# Fitting a minibinder to a charged face of a thioredoxin domain

Exposed hydrophobic side chains give a binder something to bury, but when they lie among acids and bases, covering them also means approaching charges that are comfortable in water. That was the problem posed by this site on a thioredoxin domain-containing protein from Streptomyces. All effects on binding described here, like the structures themselves, were computed rather than measured in a laboratory.

The target sequence: MNDSSPAARAVPVLEVWCELQCPDCRSALRDLRALRDRYGDRLELRLRHFPLEKHRHAFAAAQAAEEAFEQGKGWPYVEAVLKRVEELDREGEPFLVEVAGELGLDAEEFDTALIDGRHILIVDADQAEGKAIGVTGTPTYVIGGELLDGSKSQEGLRERIEEIADRLTAEGA

The starting minibinder, 67 residues long: NKLVEEHREIYAEKFKRFFKKYGSELGKDKKDYKKMIRELKKAKTPEEMRDLWKKLVVSFREMKAKQ

Structure prediction before any mutation:
């Protein structure tokens, strides 16, 4: 999409505060697909890292997700890992590298990224910001300045997100 | 306790892999590795373990950026 038009405006952003060992984030994939189908390029879905300490591989998985975004397959990687969350729990970092290989990413560079700390500051910064704005569990959505906590129930949240997104995309038109 | 020990095992492996891959480049030896493992064993929370790991890898990356 060429944004050189006179009406080029910042696309509304749906932040998805998430971690890849979280079963509730796995459950959210259906809604994220529906939102992507409905809004296309009119709404940006942005992963924000909120690794939960109770999930021992969540911090490594967040760094893995960043490497996948850097290599150009971020959301496919996130979805593949979440769909297989039980394997991540059992196998840990070797599983994270395996999924990268299955998606055609550079598995050796991927494994190096998990060792050399290149993404740790981004993940730390996200986690700190999430805590500061009131994120307490995953998934949590932020759109239009409104925080929508899906960590206990996701009932009604897609509808609320759509209500906000419809307003924001109409205002930017 | 179980959660804490699971995290300790993960970080022990991360220190081992880091030392194996980058220890020589950093001028680090077996004594340095043993010191890192002792500090990991003293850590009481997953956050403390992550902070130990972060401190090591961030300093490494800062050093590499100056070269």
């Amino acid at each position: 999409m060429n944004d050189s038009s006179p009406a080029a405006r910042a696309v509304p952003v749906l932040e998805v505060w998430c971690e890849l060992q979280c079963p509730d984030c796995r459950s959210a994939l259906r809604d994220l697909r529906a939102l992507r189908d409905r809004y296309g390029d009119r709404l940006e879905l942005r992963l924000r890292h909120f690794p939960l300490e109770k999930h021992r591989h969540a911090f490594a998985a967040a760094q893995a997700a960043e490497e996948a975004f850097e290599q150009g397959k971020g959301w496919p990687y996130v979805e593949a890992v979440l769909k297989r969350v039980e394997e991540l729990d059992r196998e840990g970092e070797p599983f994270l590298v395996e999924v990268a290989g299955e998606l055609g990413l550079d598995a050796e560079e991927f494994d190096t990224a998990l060792i050399d700390g290149r993404h740790i500051l981004i993940v730390d910064a996200d986690q700190a910001e999430g805590k500061a704005i009131g994120v307490t569990g995953t998934p949590t959505y932020v759109i239009g300045g409104e925080l929508l906590d899906g960590s206990k129930s996701q009932e009604g949240l897609r509808e609320r997100i759509e209500e906000i997104a419809d307003r924001l995309t109409a205002e930017g038109a | 306790n179980k959660l804490v020990e699971e995290h300790r095992e993960i970080y022990a492996e991360k220190f081992k892999r880091f030392f194996k891959k980058y220890g020589s480049e950093l001028g680090k030896d077996k004594k340095d590795y043993k010191k890192m493992i002792r500090e990991l064993k003293k850590a009481k929370t997953p956050e403390e373990m992550r902070d130990l790991w972060k401190k090591l890898v961030v300093s490494f990356r800062e050093m590499k950026a100056k070269q």

The binder's helix 1 ran from the target's E53–R56 loop toward target I115, while helix 3 covered target F59 and the stretch from I115 to D124. Each step applied several binder edits together to the best design so far, called the reference.

## The contact faces of helices 1 and 3

Step 1 combined E6V, R17M, F18Y and R61P. Binder E6 had formed a salt bridge with target R56, R17 with target E93 and D111, and R61 with target D116, while F18 lay against target I115. Predicted affinity decreased sharply, and the variant could not be placed reliably. Removing those charge pairs while putting a proline into a helix probably asked too much.

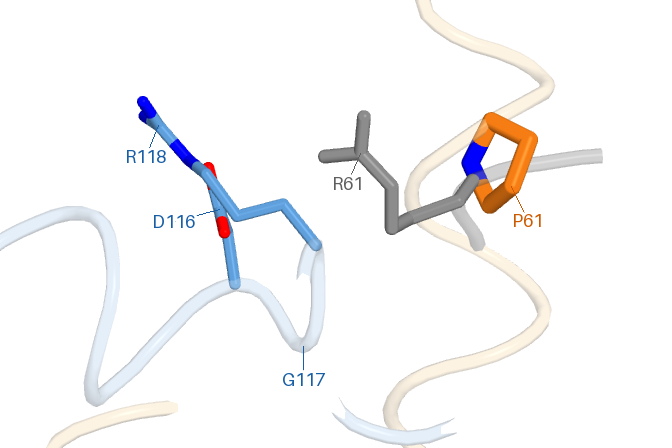
R61P is overlaid on the reference pose near target D116, G117 and R118, with the old side chain gray, the new one orange and the target residues blue. In every panel, a dashed line is a polar contact in that particular model; the text counts only contacts that most of the models share.

Step 2 made L3K, R50V, F60Y and R61N. Binder L3 had rested on target E53 and K54, R50 on target F59, and R61 along target D116 to R118, while F60 grazed D116. The variant scored far below the reference. V50 still met target F59 and N61 hydrogen-bonded to the target's D116 backbone, but K3 had no lasting partner and binder H7 lost its bond to the target's E53 backbone. Reduced packing at both ends of the interface may have been responsible.

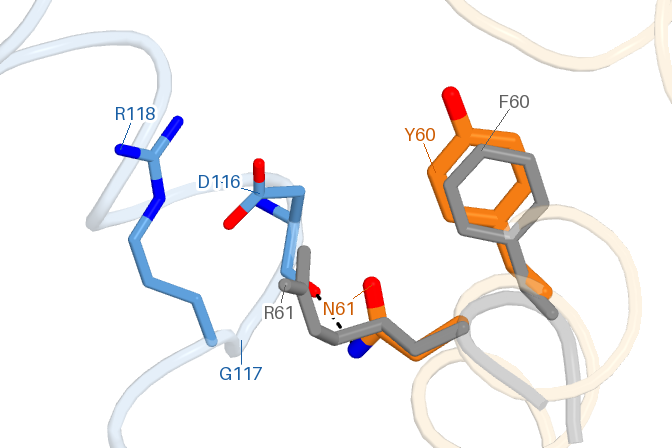
R61N and F60Y are shown beside target D116, G117 and R118.

Step 3 tried K14M, E47L and K54R. Binder K14 had paired with target E93 and bonded to the target's L114 backbone, E47 sat near the like-charged target E53, and binder K54 engaged target I120 and D124. The combination was computed to be unfavorable. R54 preserved the lysine's contacts, but M14 only brushed its neighbors and binder F18 left target I115. Losing the polar contacts at position 14 plausibly outweighed any relief of repulsion at 47.

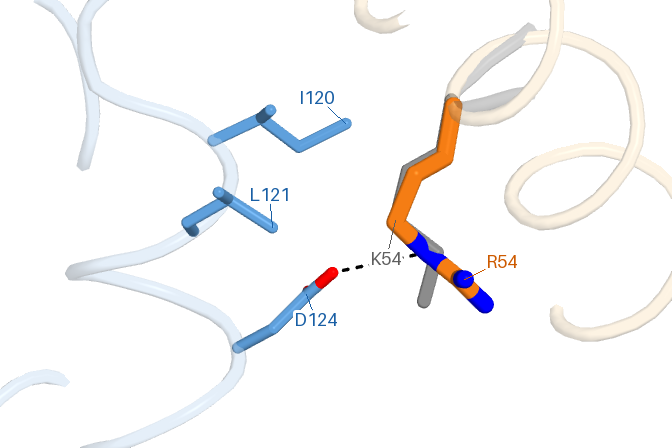
K54R is shown with target I120, L121 and D124.

## Around the target's R56 and I115

Step 4 introduced I10K, F18L, P46F and V58I. Binder I10 had leaned on target R56 and H57, F18 on target I115 and V58 on target L121, with P46 just reaching target E53. This design was predicted to bind much worse, and no dependable bound arrangement emerged. A lysine facing target R56 was a likely source of repulsion, although the other edits could have contributed.

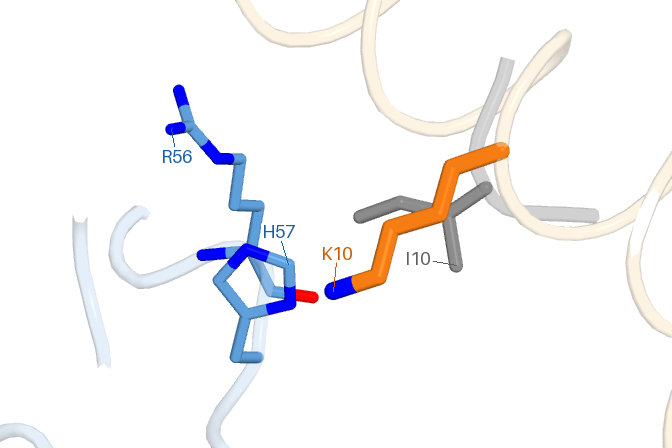
I10K is overlaid on the reference pose beside target R56 and H57.

In step 5 the edits were I10L, K21L and E47Y. Binder I10 had touched target R56 and H57, K21 had hydrogen-bonded to target T112, and E47 lay near target E53. A large decrease in predicted affinity followed. Y47 settled against target E53, but L10 kept only target R56 and L21 could not supply the hydrogen bond. These modest shifts did not explain so large a drop.

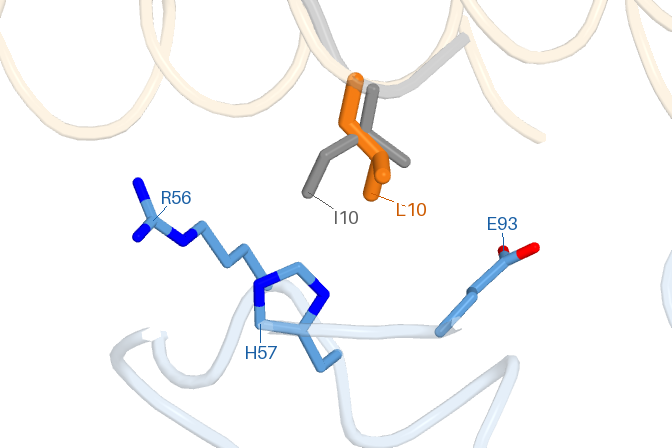
I10L is shown with target R56, H57 and E93.

## The E53 loop and the target's D116–R118 turn

Step 6 brought together L3K, F18Y, E47K and R61E. On the target, their old neighbors had been E53 and K54 for position 3, I115 for 18, E53 for 47, and D116 to R118 for 61. The set was computed to be strongly unfavorable. Y18 reached target I115 and D116, but K47 formed no salt bridge, and K3 and E61 both disengaged. Glutamate at 61 was probably repelled by target D116.

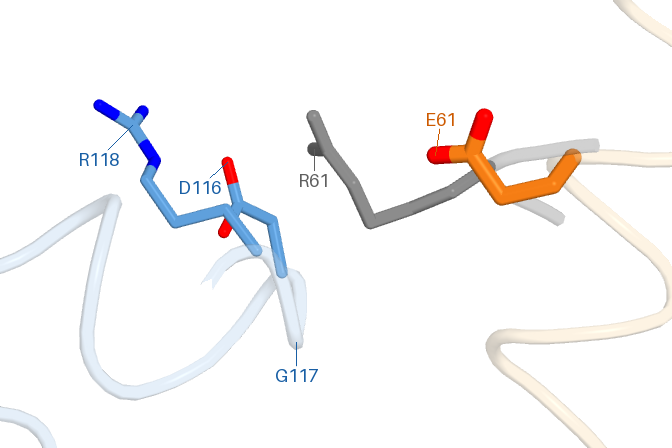
R61E is shown near target D116, G117 and R118.

Step 7 made H7E, K21F and Y22F. Binder H7 had bonded to the target's E53 backbone and rested on its R56, K21 had bonded to target T112, and Y22 covered target I115 and D116. The variant fell far below the reference in predicted affinity, and its placement was too uncertain to read contacts. One possible cause was that glutamate, unlike histidine, normally cannot donate a hydrogen bond.

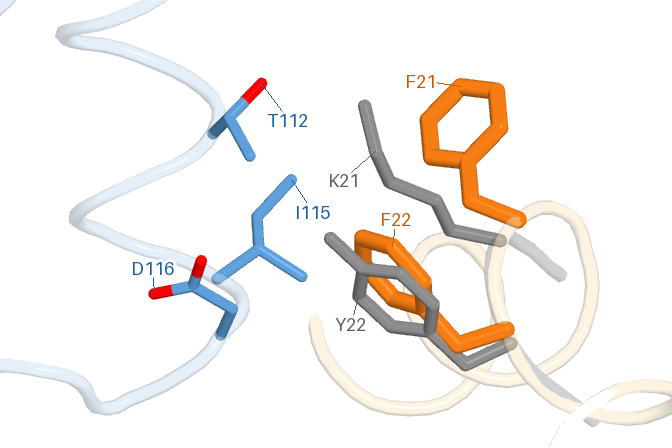
Y22F and K21F are shown with target T112, I115 and D116.

Step 8 repeated L3K, F18Y and R61E, this time with E47G, again changing residues that had faced the target's E53 loop, I115 and D116 turn. It too was predicted to bind far worse. K3, G47 and E61 made no persistent contacts, while Y18 stayed on target I115. Neither lysine nor glycine at 47 rescued this set, which pointed toward the shared edits without separating them.

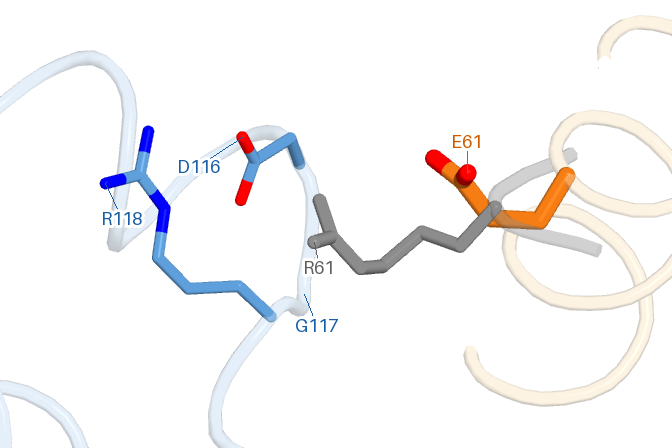
R61E is drawn alongside target D116, G117 and R118.

## The patch around target F59, I120 and D124

Step 9 applied R50E, K54S and R61K to helix 3. Binder R50 had lain on target F59, K54 had joined target I120 and D124, and R61 had paired with target D116. Predicted affinity decreased steeply, leaving no trustworthy model of the complex. Removing positive charges and adding an acid near target D124 likely spoiled the electrostatic match.

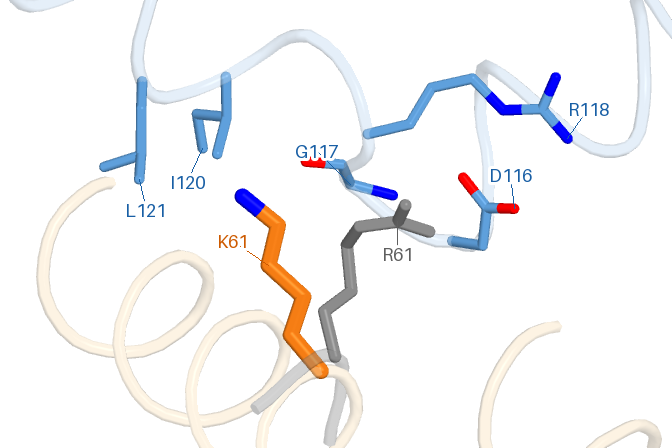
R61K is overlaid on the reference pose with target D116, G117, R118, I120 and L121.

Step 10 tested L3D, Y22N and K54W. Binder L3 had contacted target E53 and K54, Y22 target I115 and D116, and the binder's own K54 target I120 and D124. The result scored far below the reference. W54 spread over target F59, I120 and D124 without a salt bridge, N22 lost contact, and D3 only skimmed target R56. The larger ring apparently could not offset the lost charge pair and helix 1 packing.

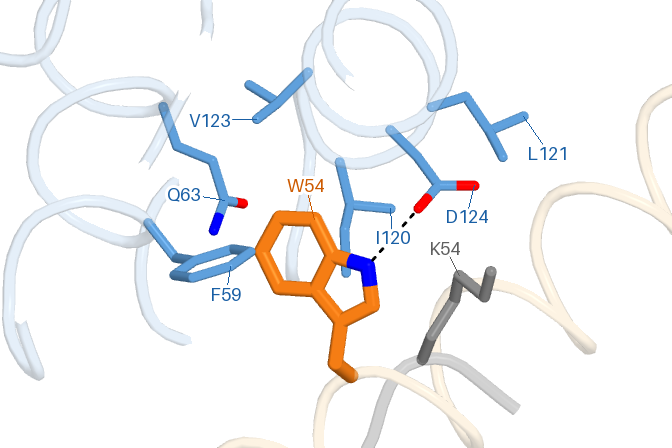
K54W is shown among target F59, Q63, I120, L121, V123 and D124.

## Helix 1 beside target R56 and H57

Step 11 combined E6A, I10L and F60T. Binder E6 and I10 had both pressed against target R56, with E6 also pairing with its charge, while F60 lightly touched target D116. These edits were computed to be highly unfavorable. A6 and L10 made only glancing contact, T60 had no regular partner, and binder K21 lost its bond to target T112. Thinner packing around target R56 was a reasonable explanation.

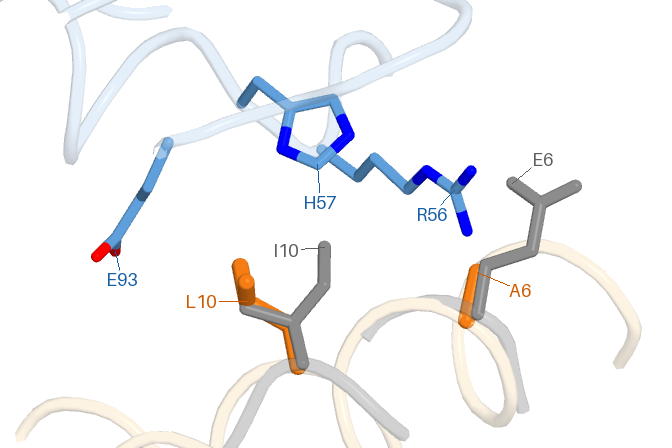
I10L and E6A are shown with target R56, H57 and E93.

Step 12 made I10V, F18Y and V58I, at positions that had touched target R56 and H57, I115, and L121, respectively. Predicted affinity decreased. V10 retained target R56 and Y18 retained target I115, but I58 lost its contact and binder R61 no longer paired with target D116. Even a similar side chain may have shifted how helix 3 sat.

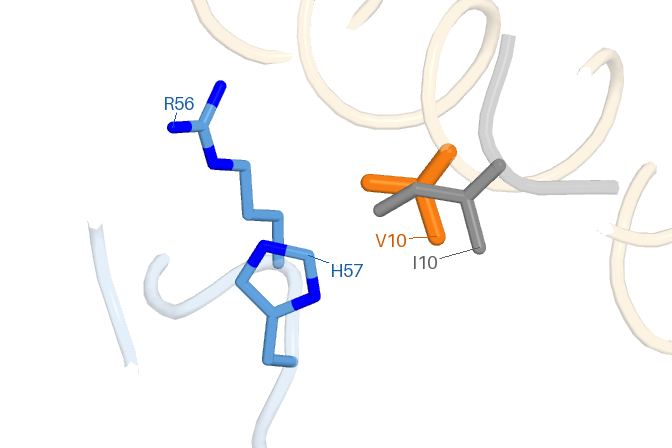
I10V is shown beside target R56 and H57.

Step 13 shortened side chains through E6D, K21N and E47D. The originals had, in turn, paired with target R56, bonded to target T112 and sat near target E53. The variant scored below the reference. D6 kept the salt bridge and D47 remained near a like charge, while the hydrogen bonds from binder positions 7 and 21 disappeared. Helix 1 may have been less well seated despite the surviving charge pair.

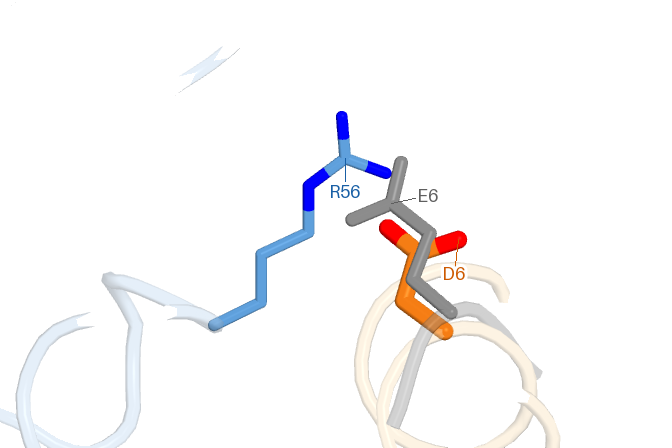
E6D is shown next to target R56.

## Along helix 3 and the rim of the interface

Step 14 introduced I10V, E13I and R61H. Binder I10 had touched target R56 and H57, E13 had no consistent partner, and R61 had paired with target D116 while lying near the positive target R118. The design was predicted to bind better and became the reference, carrying all three edits forward.

H61 hydrogen-bonded to the target's D116 backbone and nestled against D116 and R118. V10 kept target R56, and I13 remained unengaged. Elsewhere, binder F18 moved from target I115 to D116, K21 settled on target I115 and R50 bonded to target Q127, while binder E6 lost its salt bridge and K14 its backbone bond. A mostly neutral histidine plausibly suited a spot between opposite charges, offering packing that asparagine had lacked, but no variant isolated its contribution.

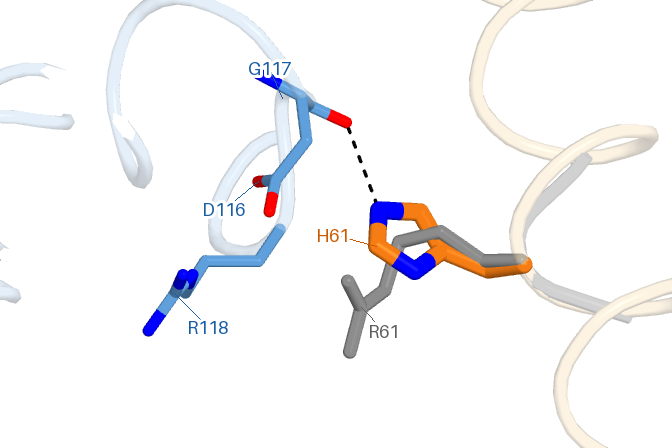
R61H is shown with target D116, G117 and R118.

Step 15 made L3M, K21M and F60M. In the new reference, binder L3 lay on target E53 and K54, K21 on target I115, and F60 on target D116. The trio was computed to be unfavorable. M21 and M60 kept those partners, but M3 held only target E53, and binder Y22 left target I115 as F18 returned to it. Flexible methionine perhaps fitted the loop less well than a branched side chain.

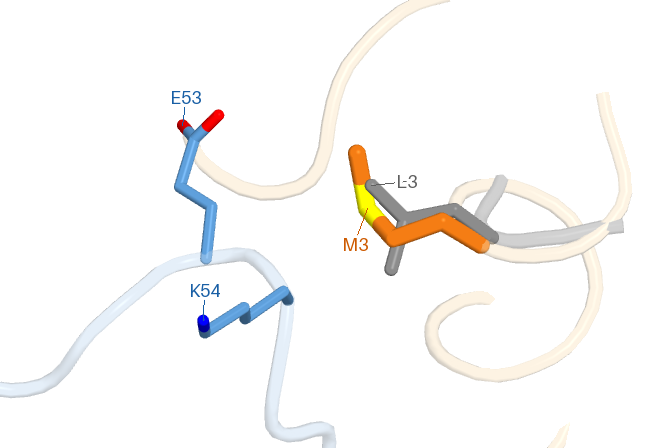
L3M is shown beside target E53 and K54.

Step 16 combined L3I, S24P, P46V and R50H. Binder L3 had rested on target E53 and K54, S24 had no stable contact, P46 now lay against target E53, and R50 touched target F59 and bonded to Q127. Predicted affinity increased, and all four edits passed into the reference.

I3 and V46 preserved the earlier contacts, and P24 stayed off the target. H50 fitted against target F59, I120 and D124 and hydrogen-bonded to D124, against which binder K54 now also packed. A compact ring offering both packing and a hydrogen bond seemed well matched to this mixed patch, though the gain belonged to the edits as a group.

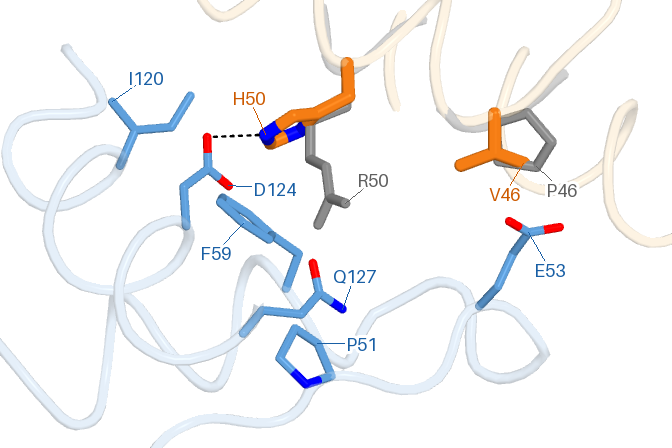
R50H and P46V are shown with target P51, E53, F59, I120, D124 and Q127.

Step 17 tried L26M, E47Q and V57S. Binder L26 and E47 had no regular partners by then, whereas V57 sat on target D116, G117 and I120. Predicted affinity was essentially unchanged, so the reference stayed. S57 hydrogen-bonded to the backbone of target D116 and G117, while binder H50 lost target I120 and V58 lost target L121. New contacts may have roughly balanced lost packing.

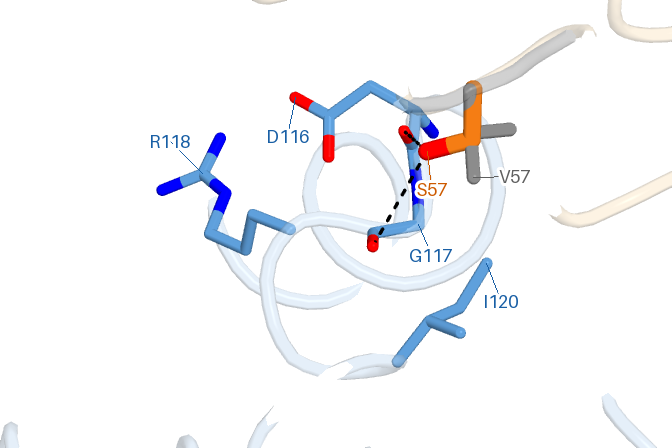
V57S is shown with target D116, G117, R118 and I120.

## What this surface asked of a binder

The best design came from step 16 and carried L3I, I10V, E13I, S24P, P46V, R50H and R61H. It was predicted to bind far better than the start, with a confidently modelled interface.

Its sequence: NKIVEEHREVYAIKFKRFFKKYGPELGKDKKDYKKMIRELKKAKTVEEMHDLWKKLVVSFHEMKAKQ

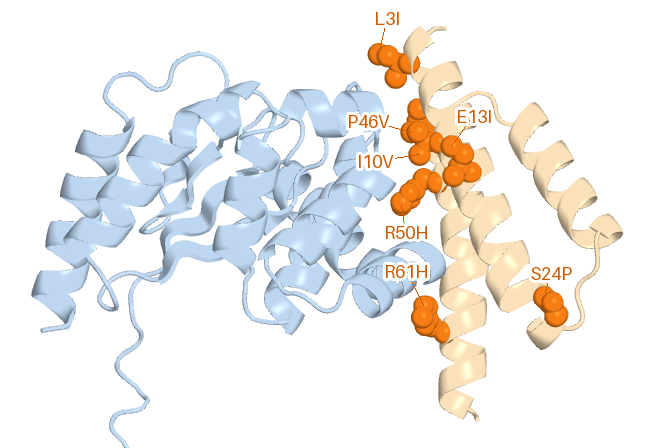
The final complex is shown with the target pale blue, the binder pale orange and side chains that differ from the start as orange spheres.

On binder helix 1, the predictions favored branched hydrophobic residues at 3 and 10 against the target's E53–R56 loop, with H7 bonding to its backbone and E6 lying against R56. Further along, they favored basic residues at 14 and 17 facing target E93 and D111, and aromatic residues at 18 and 22 over the target's I115–D116 patch.

On helix 3, the favored design had histidine at 50 by target F59 and D124, lysine at 54 pairing with target D124, and histidine at 61 between target D116 and R118. Small side chains at 57 and 58 lay close to the target, and serine appeared tolerable at 57.

The predictions disfavored combinations that put a charge at binder position 3 or 10, an acid at 7, 50 or 61, or proline at 61, as well as those that removed the positive charge at 14, 17 or 54. Because edits always came in groups, these preferences remained inferences. Overall, the predictions favored compact side chains that could pack and hydrogen-bond where the target's chemistry was mixed, with salt bridges to target E93, D111 and D124 kept in place.